The starting design is a 65-residue minibinder against a sulfotransferase family protein from Bacteroidota. Every structure and binding outcome described here is computed, and none is measured.

Target sequence: MNVFILCTGRCGSMSISRACKELDNYTSGHETRITKLGDERINFPENHIEADNRLAWFLGRLDEKYGNNAFYVHLTRDTNKTAQSYNIRWQHVGSILKAYTQGILTTPYQIINPSERIKYSLDYCETIDANIKHFLKDKDKKCTIALESLEEDFLKFWDLIGAKEIRIRHY

Starting binder sequence: DDDDDDDDDDDDDDEDLVEAAKSMIRKLKKRYRKAKKSGNPKGAKRLLSILKFVSIFLRNLAAAA

In silico complex, binder last:
Amino acid sequence: MNVFILCTGRCGSMSISRACKELDNYTSGHETRITKLGDERINFPENHIEADNRLAWFLGRLDEKYGNNAFYVHLTRDTNKTAQSYNIRWQHVGSILKAYTQGILTTPYQIINPSERIKYSLDYCETIDANIKHFLKDKDKKCTIALESLEEDFLKFWDLIGAKEIRIRHY
Amino acid sequence: DDDDDDDDDDDDDDEDLVEAAKSMIRKLKKRYRKAKKSGNPKGAKRLLSILKFVSIFLRNLAAAA
Repeated sequence: MNVFILCTGRCGSMSISRACKELDNYTSGHETRITKLGDERINFPENHIEADNRLAWFLGRLDEKYGNNAFYVHLTRDTNKTAQSYNIRWQHVGSILKAYTQGILTTPYQIINPSERIKYSLDYCETIDANIKHFLKDKDKKCTIALESLEEDFLKFWDLIGAKEIRIRHY
Repeated sequence: DDDDDDDDDDDDDDEDLVEAAKSMIRKLKKRYRKAKKSGNPKGAKRLLSILKFVSIFLRNLAAAA
């Protein structure tokens, strides 16, 4: 079974993905196919866990290829804290927030006053979360992992994906 | 097998995430002790595996800080 960790970014997805590499019944990766085109962008191995915040731009392709034949995780964090985290990284090269602001909102990134940056970061986070929530409405195999209730949500996630044991490192 | 060096979603807001992971470990240890005390060896083994997993999660968060 494939598992897709969907989020806005800045929600702990890389750390969860690295921990998932220790599972003996899954492979796990973070942003492993972000430069691929077409079907190859989403053509993951069997029993793979992928964490990739950019998949929120490919939800139509995910639905067509996997539909209800995959498990979906909505990884969430308080929206204001997530937006502040993006705001700290405003100058990060290759930022999805920059691509959104310039490419989708047609707003030059360099003309946005520092005091206004949070508004764009919030708009991005709210838009992406809304799209993920909409995509998930018709999915049978799903859960939410909120950082604010991580212990409860992670126990459910562990059981729902059939996680068994940590990988033996003798191989 | 994957390259995590240059991406948009690294976990550099580590203070909140580290605290969440520490809280989770503390709560899971309580659940583990309760499972052992109640004679639930399968439940205790499951919780120990999850504790190891979350400890790796915390180590990765702390290394990113």

The binder opens with a run of aspartates, spanning helix 1 and the following loop, that lies along target residues G9 to S15 and reaches R89, H92 and I96. On helix 2, binder D16 pairs with target R77 and K81, while M24 and L28 rest against the target helix bearing E151 and L155. Helix 3 sets I50, F53, V54 and F57 against a largely hydrophobic target surface that includes A19, L23, F154 and W158. Each design below is made from, and compared with, the best one so far, called the reference.

## Design 1: S49N

S49N is predicted to bind better than the starting design. On helix 3, serine lies against target W158. Asparagine keeps that contact and adds a hydrogen bond to the backbone of target K164, which its longer amide side chain is probably better placed to reach. Binder L17 also gains contact with target G12. This design becomes the reference.

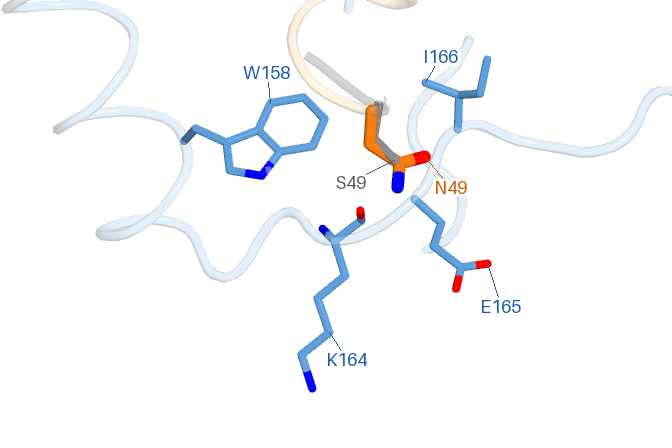
S49N beside target W158, K164, E165 and I166, with the old side chain in gray, the new one in orange and target residues in blue. Dashes in these pictures mark polar contacts in a single prediction; a bond that most other predictions lack is treated as absent in the text.

## Design 2: L28D and F53A

With L28D and F53A, the binder is far less likely to bind, by the model, and has no reliable placement on the target. In the reference, L28 on helix 2 touches target E151 and L155, and F53 on helix 3 sits among target A19, C20, L23, F154 and W158. Alanine would leave that hydrophobic site largely empty, and aspartate would bring a negative charge near E151. Either could account for the loss, and neither is kept.

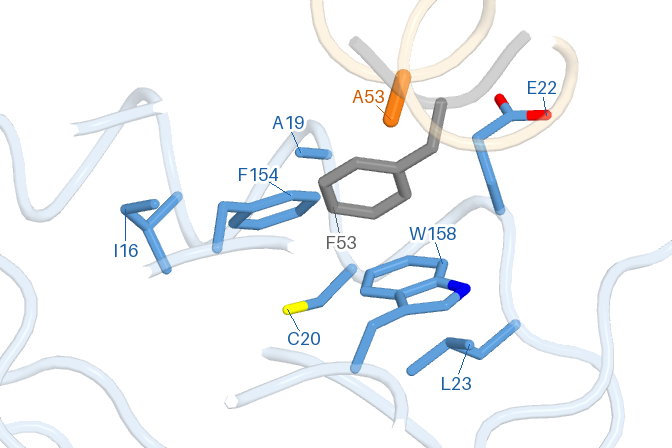
F53A with target A19, C20, L23, F154 and W158 around it.

## Design 3: D8G

D8G leaves predicted binding about the same. In helix 1 of the reference, D8 forms a salt bridge with target R54, lies against S95 and I96, and hydrogen bonds to the I96 backbone. Glycine only grazes the target, and binder D7 and D9 lose hydrogen bonds to target R89 and S13. These contacts appear dispensable here, perhaps because neighboring aspartates can compensate. The reference keeps D8.

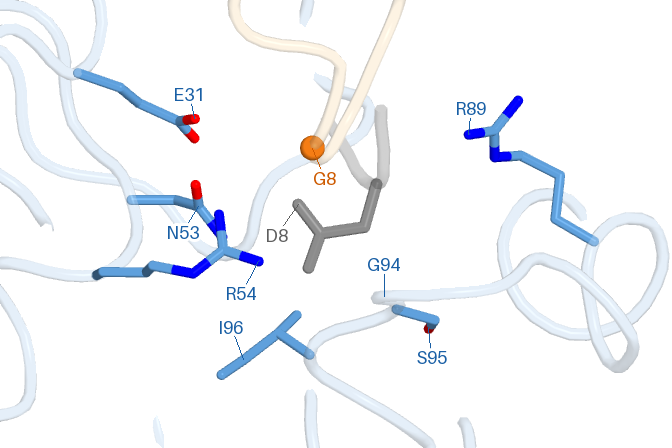
D8G near target R54, S95 and I96.

## Design 4: A21V

A21V comes out behind in the prediction. This helix 2 position has little direct contact: alanine skims target L150, and valine skims target S15. Elsewhere, binder D13 gains salt bridges to target R10 and R89, but binder K45 loses its salt bridge to target E165, and N49 leaves target W158. The branched side chain may disturb how the helices sit, although the local contacts do not explain the result. A21 stays.

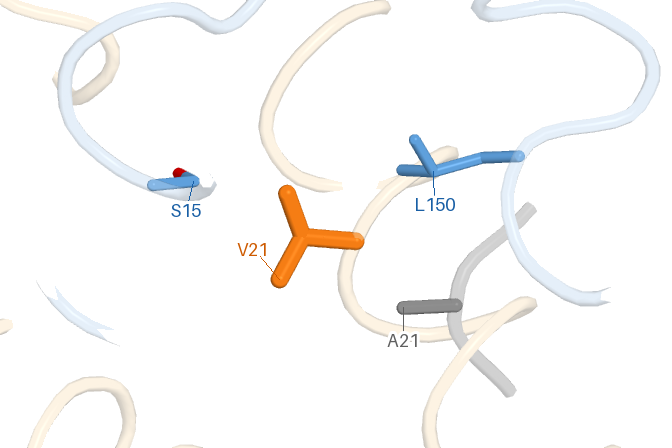
A21V with target S15 and L150.

## Design 5: N49Y and F53K

The pair N49Y and F53K is computed to be strongly unfavorable, and no dependable complex emerges. Tyrosine replaces the compact amide that touches target W158 and bonds to the K164 backbone with a bulky ring. Lysine puts a charge where F53 meets the hydrophobic target residues L23, F154 and W158. Burying that charge is a plausible cost, but the two effects cannot be separated. The reference is unchanged.

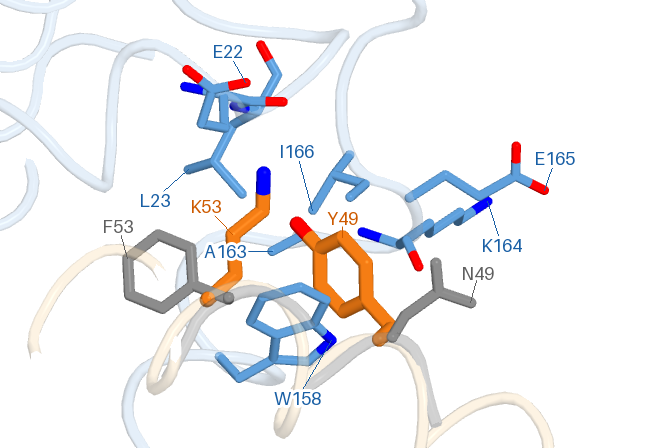
N49Y and F53K, laid onto the earlier design's pose, near target L23, W158, K164 and I166.

## Design 6: D2P and R46Q

Together, D2P and R46Q are disfavored by the calculation. Position 2, at the start of the chain, makes no lasting target contact as either residue. On helix 3, the salt bridge from R46 to target D159 becomes a neutral hydrogen bond, and binder N49 loses its bond to the target K164 backbone. The lost charge pair is the more evident explanation, though a contribution from proline cannot be excluded. Both substitutions are dropped.

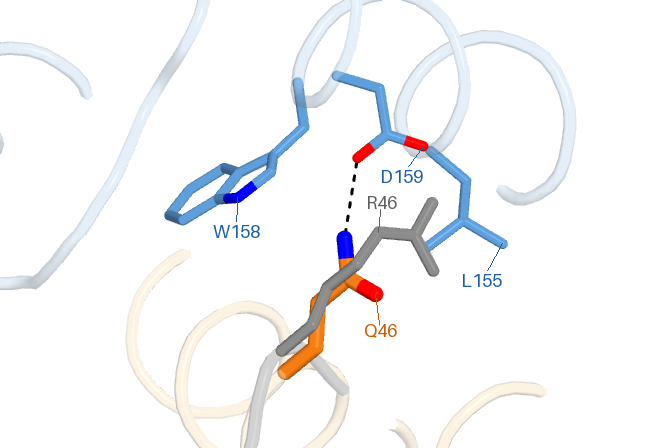
R46Q beside target L155, W158 and D159.

## Design 7: D2I and F53W

The design carrying D2I and F53W is predicted to bind far worse, with no trustworthy pose. D2 has no steady target partner in the reference, so suspicion falls on position 53. Tryptophan is aromatic like phenylalanine, but its larger ring system may not fit between target A19, L23, F154 and W158. Neither substitution is carried forward.

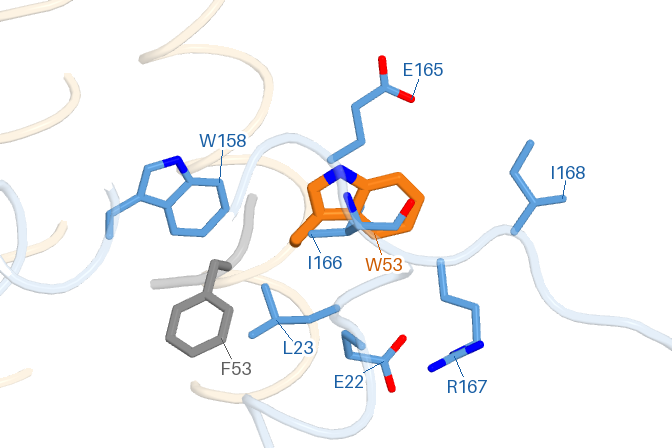
F53W, laid onto the earlier design's pose, near target E22, L23, W158 and I166.

## Design 8: D16V

D16V makes the design less likely to bind, by the model. Aspartate at this helix 2 position forms salt bridges with target R77 and K81, whereas valine only brushes target R77 and L147. Contacts shift along helix 1 too, where binder D9 loses its hydrogen bond to target S13. This basic patch appears to need an acidic partner, and the reference retains D16.

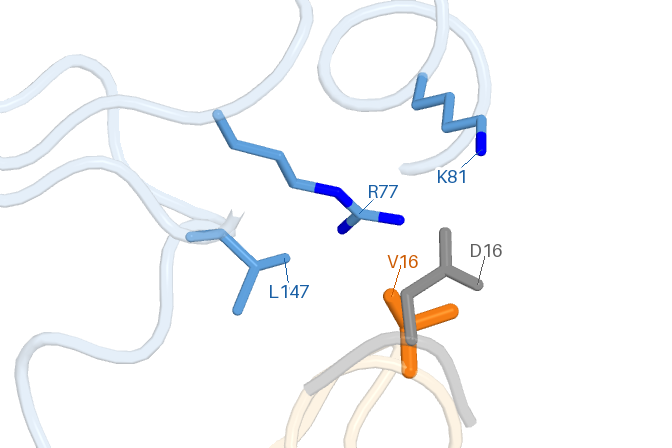
D16V facing target R77, K81 and L147.

## Design 9: D11I and D16E

D11I with D16E comes out far ahead in the prediction. In the loop, D11 hydrogen bonds to the target backbone from G12 to S15. Isoleucine cannot make those side-chain bonds and instead uses its own backbone to bond to target R10, while binder D12 takes up contact with target G12. Glutamate at 16 preserves the salt bridges to target R77 and K81 and, with its extra methylene, also lies against K81 and L147.

In helix 1, the backbone bond to target R89 passes from binder D7 to D8, which gives up target R54 and S95. The gain may reflect a better register for the acidic segment, better reach at 16, or both. The pair enters the reference.

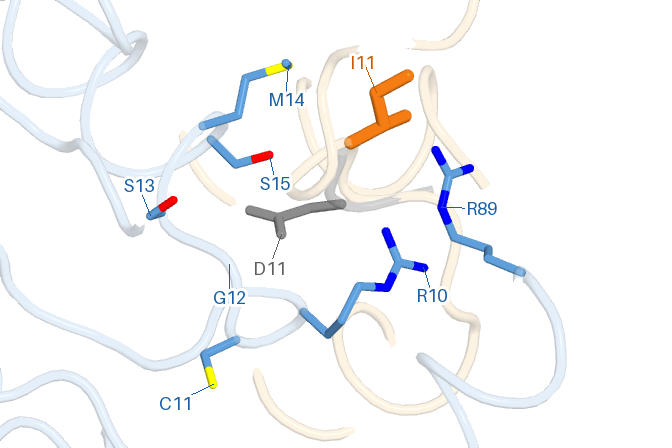
D11I beside target R10 to S15 and R89.

## Design 10: D12T

The substitution D12T is computed to be unfavorable. In the reference, D12 hydrogen bonds to the backbone of target G12, M14 and S15 and to the S15 side chain. Threonine holds no steady contact, the pose shifts, and binder D13 loses its salt bridge to target R89. A carboxylate is well suited to a cluster of backbone NH groups, so D12 probably anchors the loop in a way a neutral hydroxyl cannot. D12 is retained.

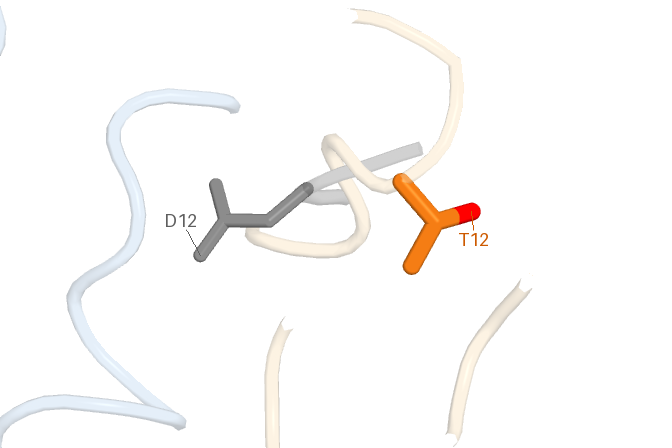
D12T, with the old binder laid onto the new pose and no target residue close enough to be drawn.

## Design 11: D7S and I56A

D7S and I56A together are predicted to bind worse. D7 in helix 1 has only a glancing contact with target H92, and S7 gains a backbone hydrogen bond to target R89 as binder D8 loses its own. On helix 3, A56 still touches target A19 and E22, with less nonpolar surface than isoleucine. The pose moves, and binder I11 and D12 lose hydrogen bonds to target R10 and G12. Loosening of the loop may explain the decline, but it cannot be assigned to either substitution. The reference stands.

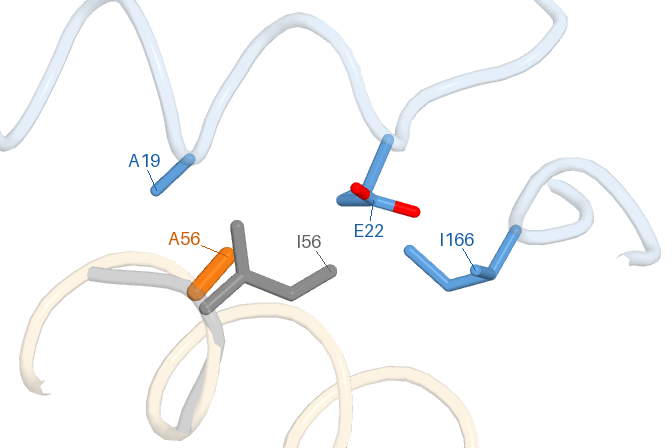
I56A near target A19, E22 and I166.

## Design 12: D7S and E16D

The combination of D7S and E16D is strongly disfavored by the calculation. S7 now only grazes target E31 and R54. The shorter D16 keeps the salt bridge to target R77 but loses K81 and L147. Aspartate reaches both basic residues in the starting design, so any need for glutamate's length may depend on the rearranged loop. Serine may also contribute, since design 11 shares it and falls behind as well. Neither change is adopted.

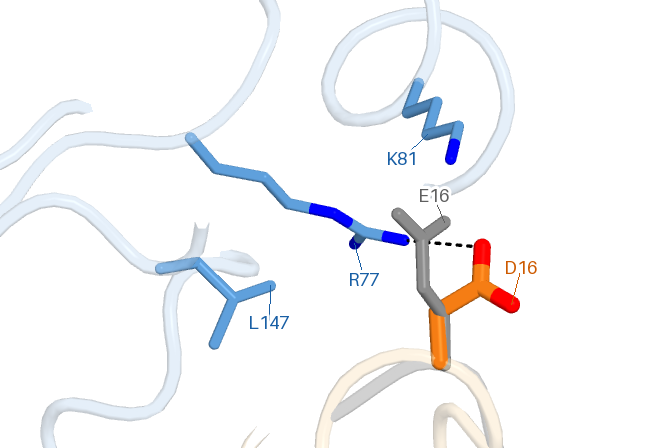
E16D with target R77, K81 and L147.

## Design 13: N49Q and I50W

N49Q and I50W leave the binder far less likely to bind, by the model, and its position on the target becomes uncertain. Both of these helix 3 residues lie against target W158 in the reference. Enlarging them together may crowd that ring and keep the helix from seating, although the share of each is unknown. The reference keeps N49 and I50.

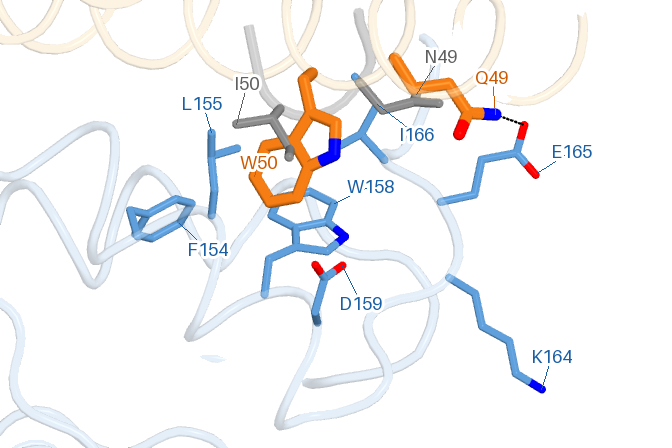
N49Q and I50W near target F154, L155, W158 and I166.

## Design 14: M24A and L28I

The calculation favors M24A with L28I. Both reduce the contact made by helix 2: A24 keeps target L150 and E151 but no longer reaches F154, and I28 loses target L155 and only skims E151. On helix 3, meanwhile, binder I50 gains target L155 and F53 gains target F157. Trimming helix 2 may let helix 3 settle more closely, and the gain comes despite binder D7 approaching the like-charged target E31. Both substitutions pass into the reference, with neither credited alone.

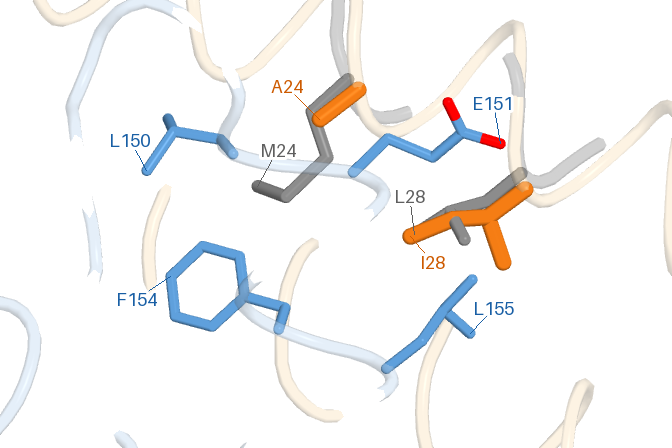
M24A and L28I beside target L150, E151, F154 and L155.

## Design 15: I50D

I50D falls far behind in the prediction, and the model finds no convincing pose. I50 rests on target L155 and W158, a nonpolar surface that offers a carboxylate little in return for shedding its water. Because this is the only substitution, the result points directly to position 50, which probably needs a hydrophobic side chain. I50 stays.

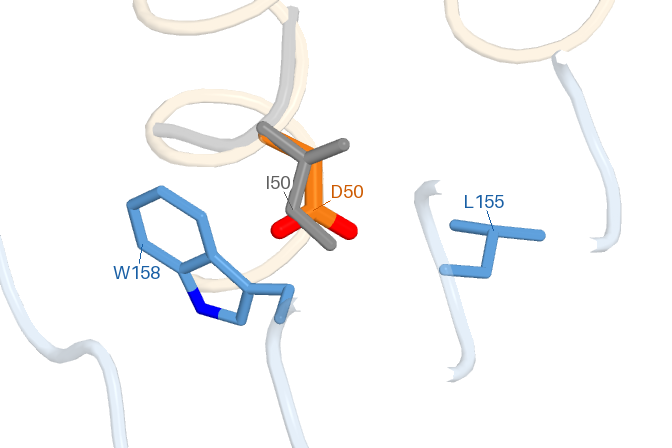
I50D, laid onto the earlier design's pose, next to target L155 and W158.

## Design 16: I56L

Predicted binding is essentially unchanged by I56L. Leucine keeps the helix 3 contacts with target A19 and E22 and adds one with I166. The two isomers offer similar nonpolar bulk, which this site seems to accept in either shape. The reference retains I56.

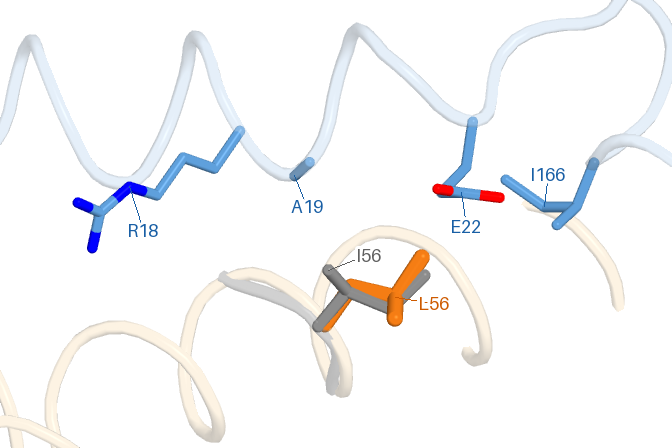
I56L with target R18, A19, E22 and I166.

## The final design

Design 14 is the best overall, combining D11I, D16E, M24A, L28I and S49N. It is predicted to bind far better than the starting design, with a confidently modelled interface.

Final binder sequence: DDDDDDDDDDIDDDEELVEAAKSAIRKIKKRYRKAKKSGNPKGAKRLLNILKFVSIFLRNLAAAA

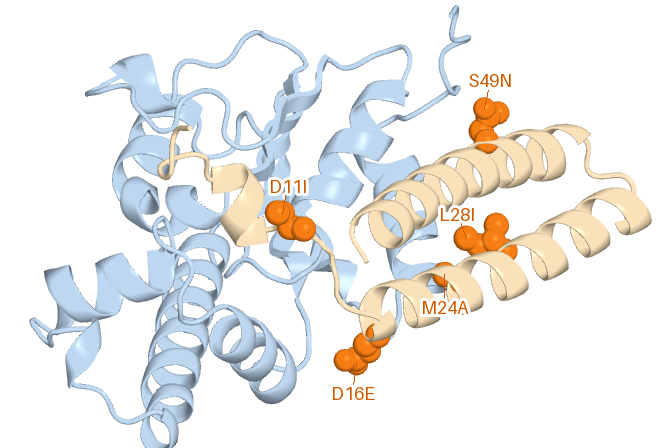
The final complex, with the target in pale blue, the binder in pale orange and side chains that differ from the start as orange spheres.

## What the target wants from a binder

The predictions favor a closely fitted hydrophobic face on helix 3, with binder I50 against target L155 and W158, and F53 among target A19, C20, L23, F154 and W158. Aspartate at 50 is strongly disfavored. So is every design with a smaller, larger or charged residue at 53, although each carries a second substitution. Binder position 56 accepts isoleucine or leucine. At the edge of this face, the calculations favor N49, within reach of the target backbone, and more tentatively R46, paired with target D159. On helix 2, they prefer A24 and I28 as a pair, and alanine over valine at 21.

In the polar part of the site, the predictions favor well-placed carboxylates: binder D12 against the target backbone from G12 to S15, and E16, alongside I11, reaching target R77 and K81. Removing the charge at 12 or 16 is disfavored, whereas the aspartate at 8 appears dispensable where tested. Overall, the model favors keeping these acidic anchors while avoiding charge or excess bulk in the hydrophobic contact around target W158.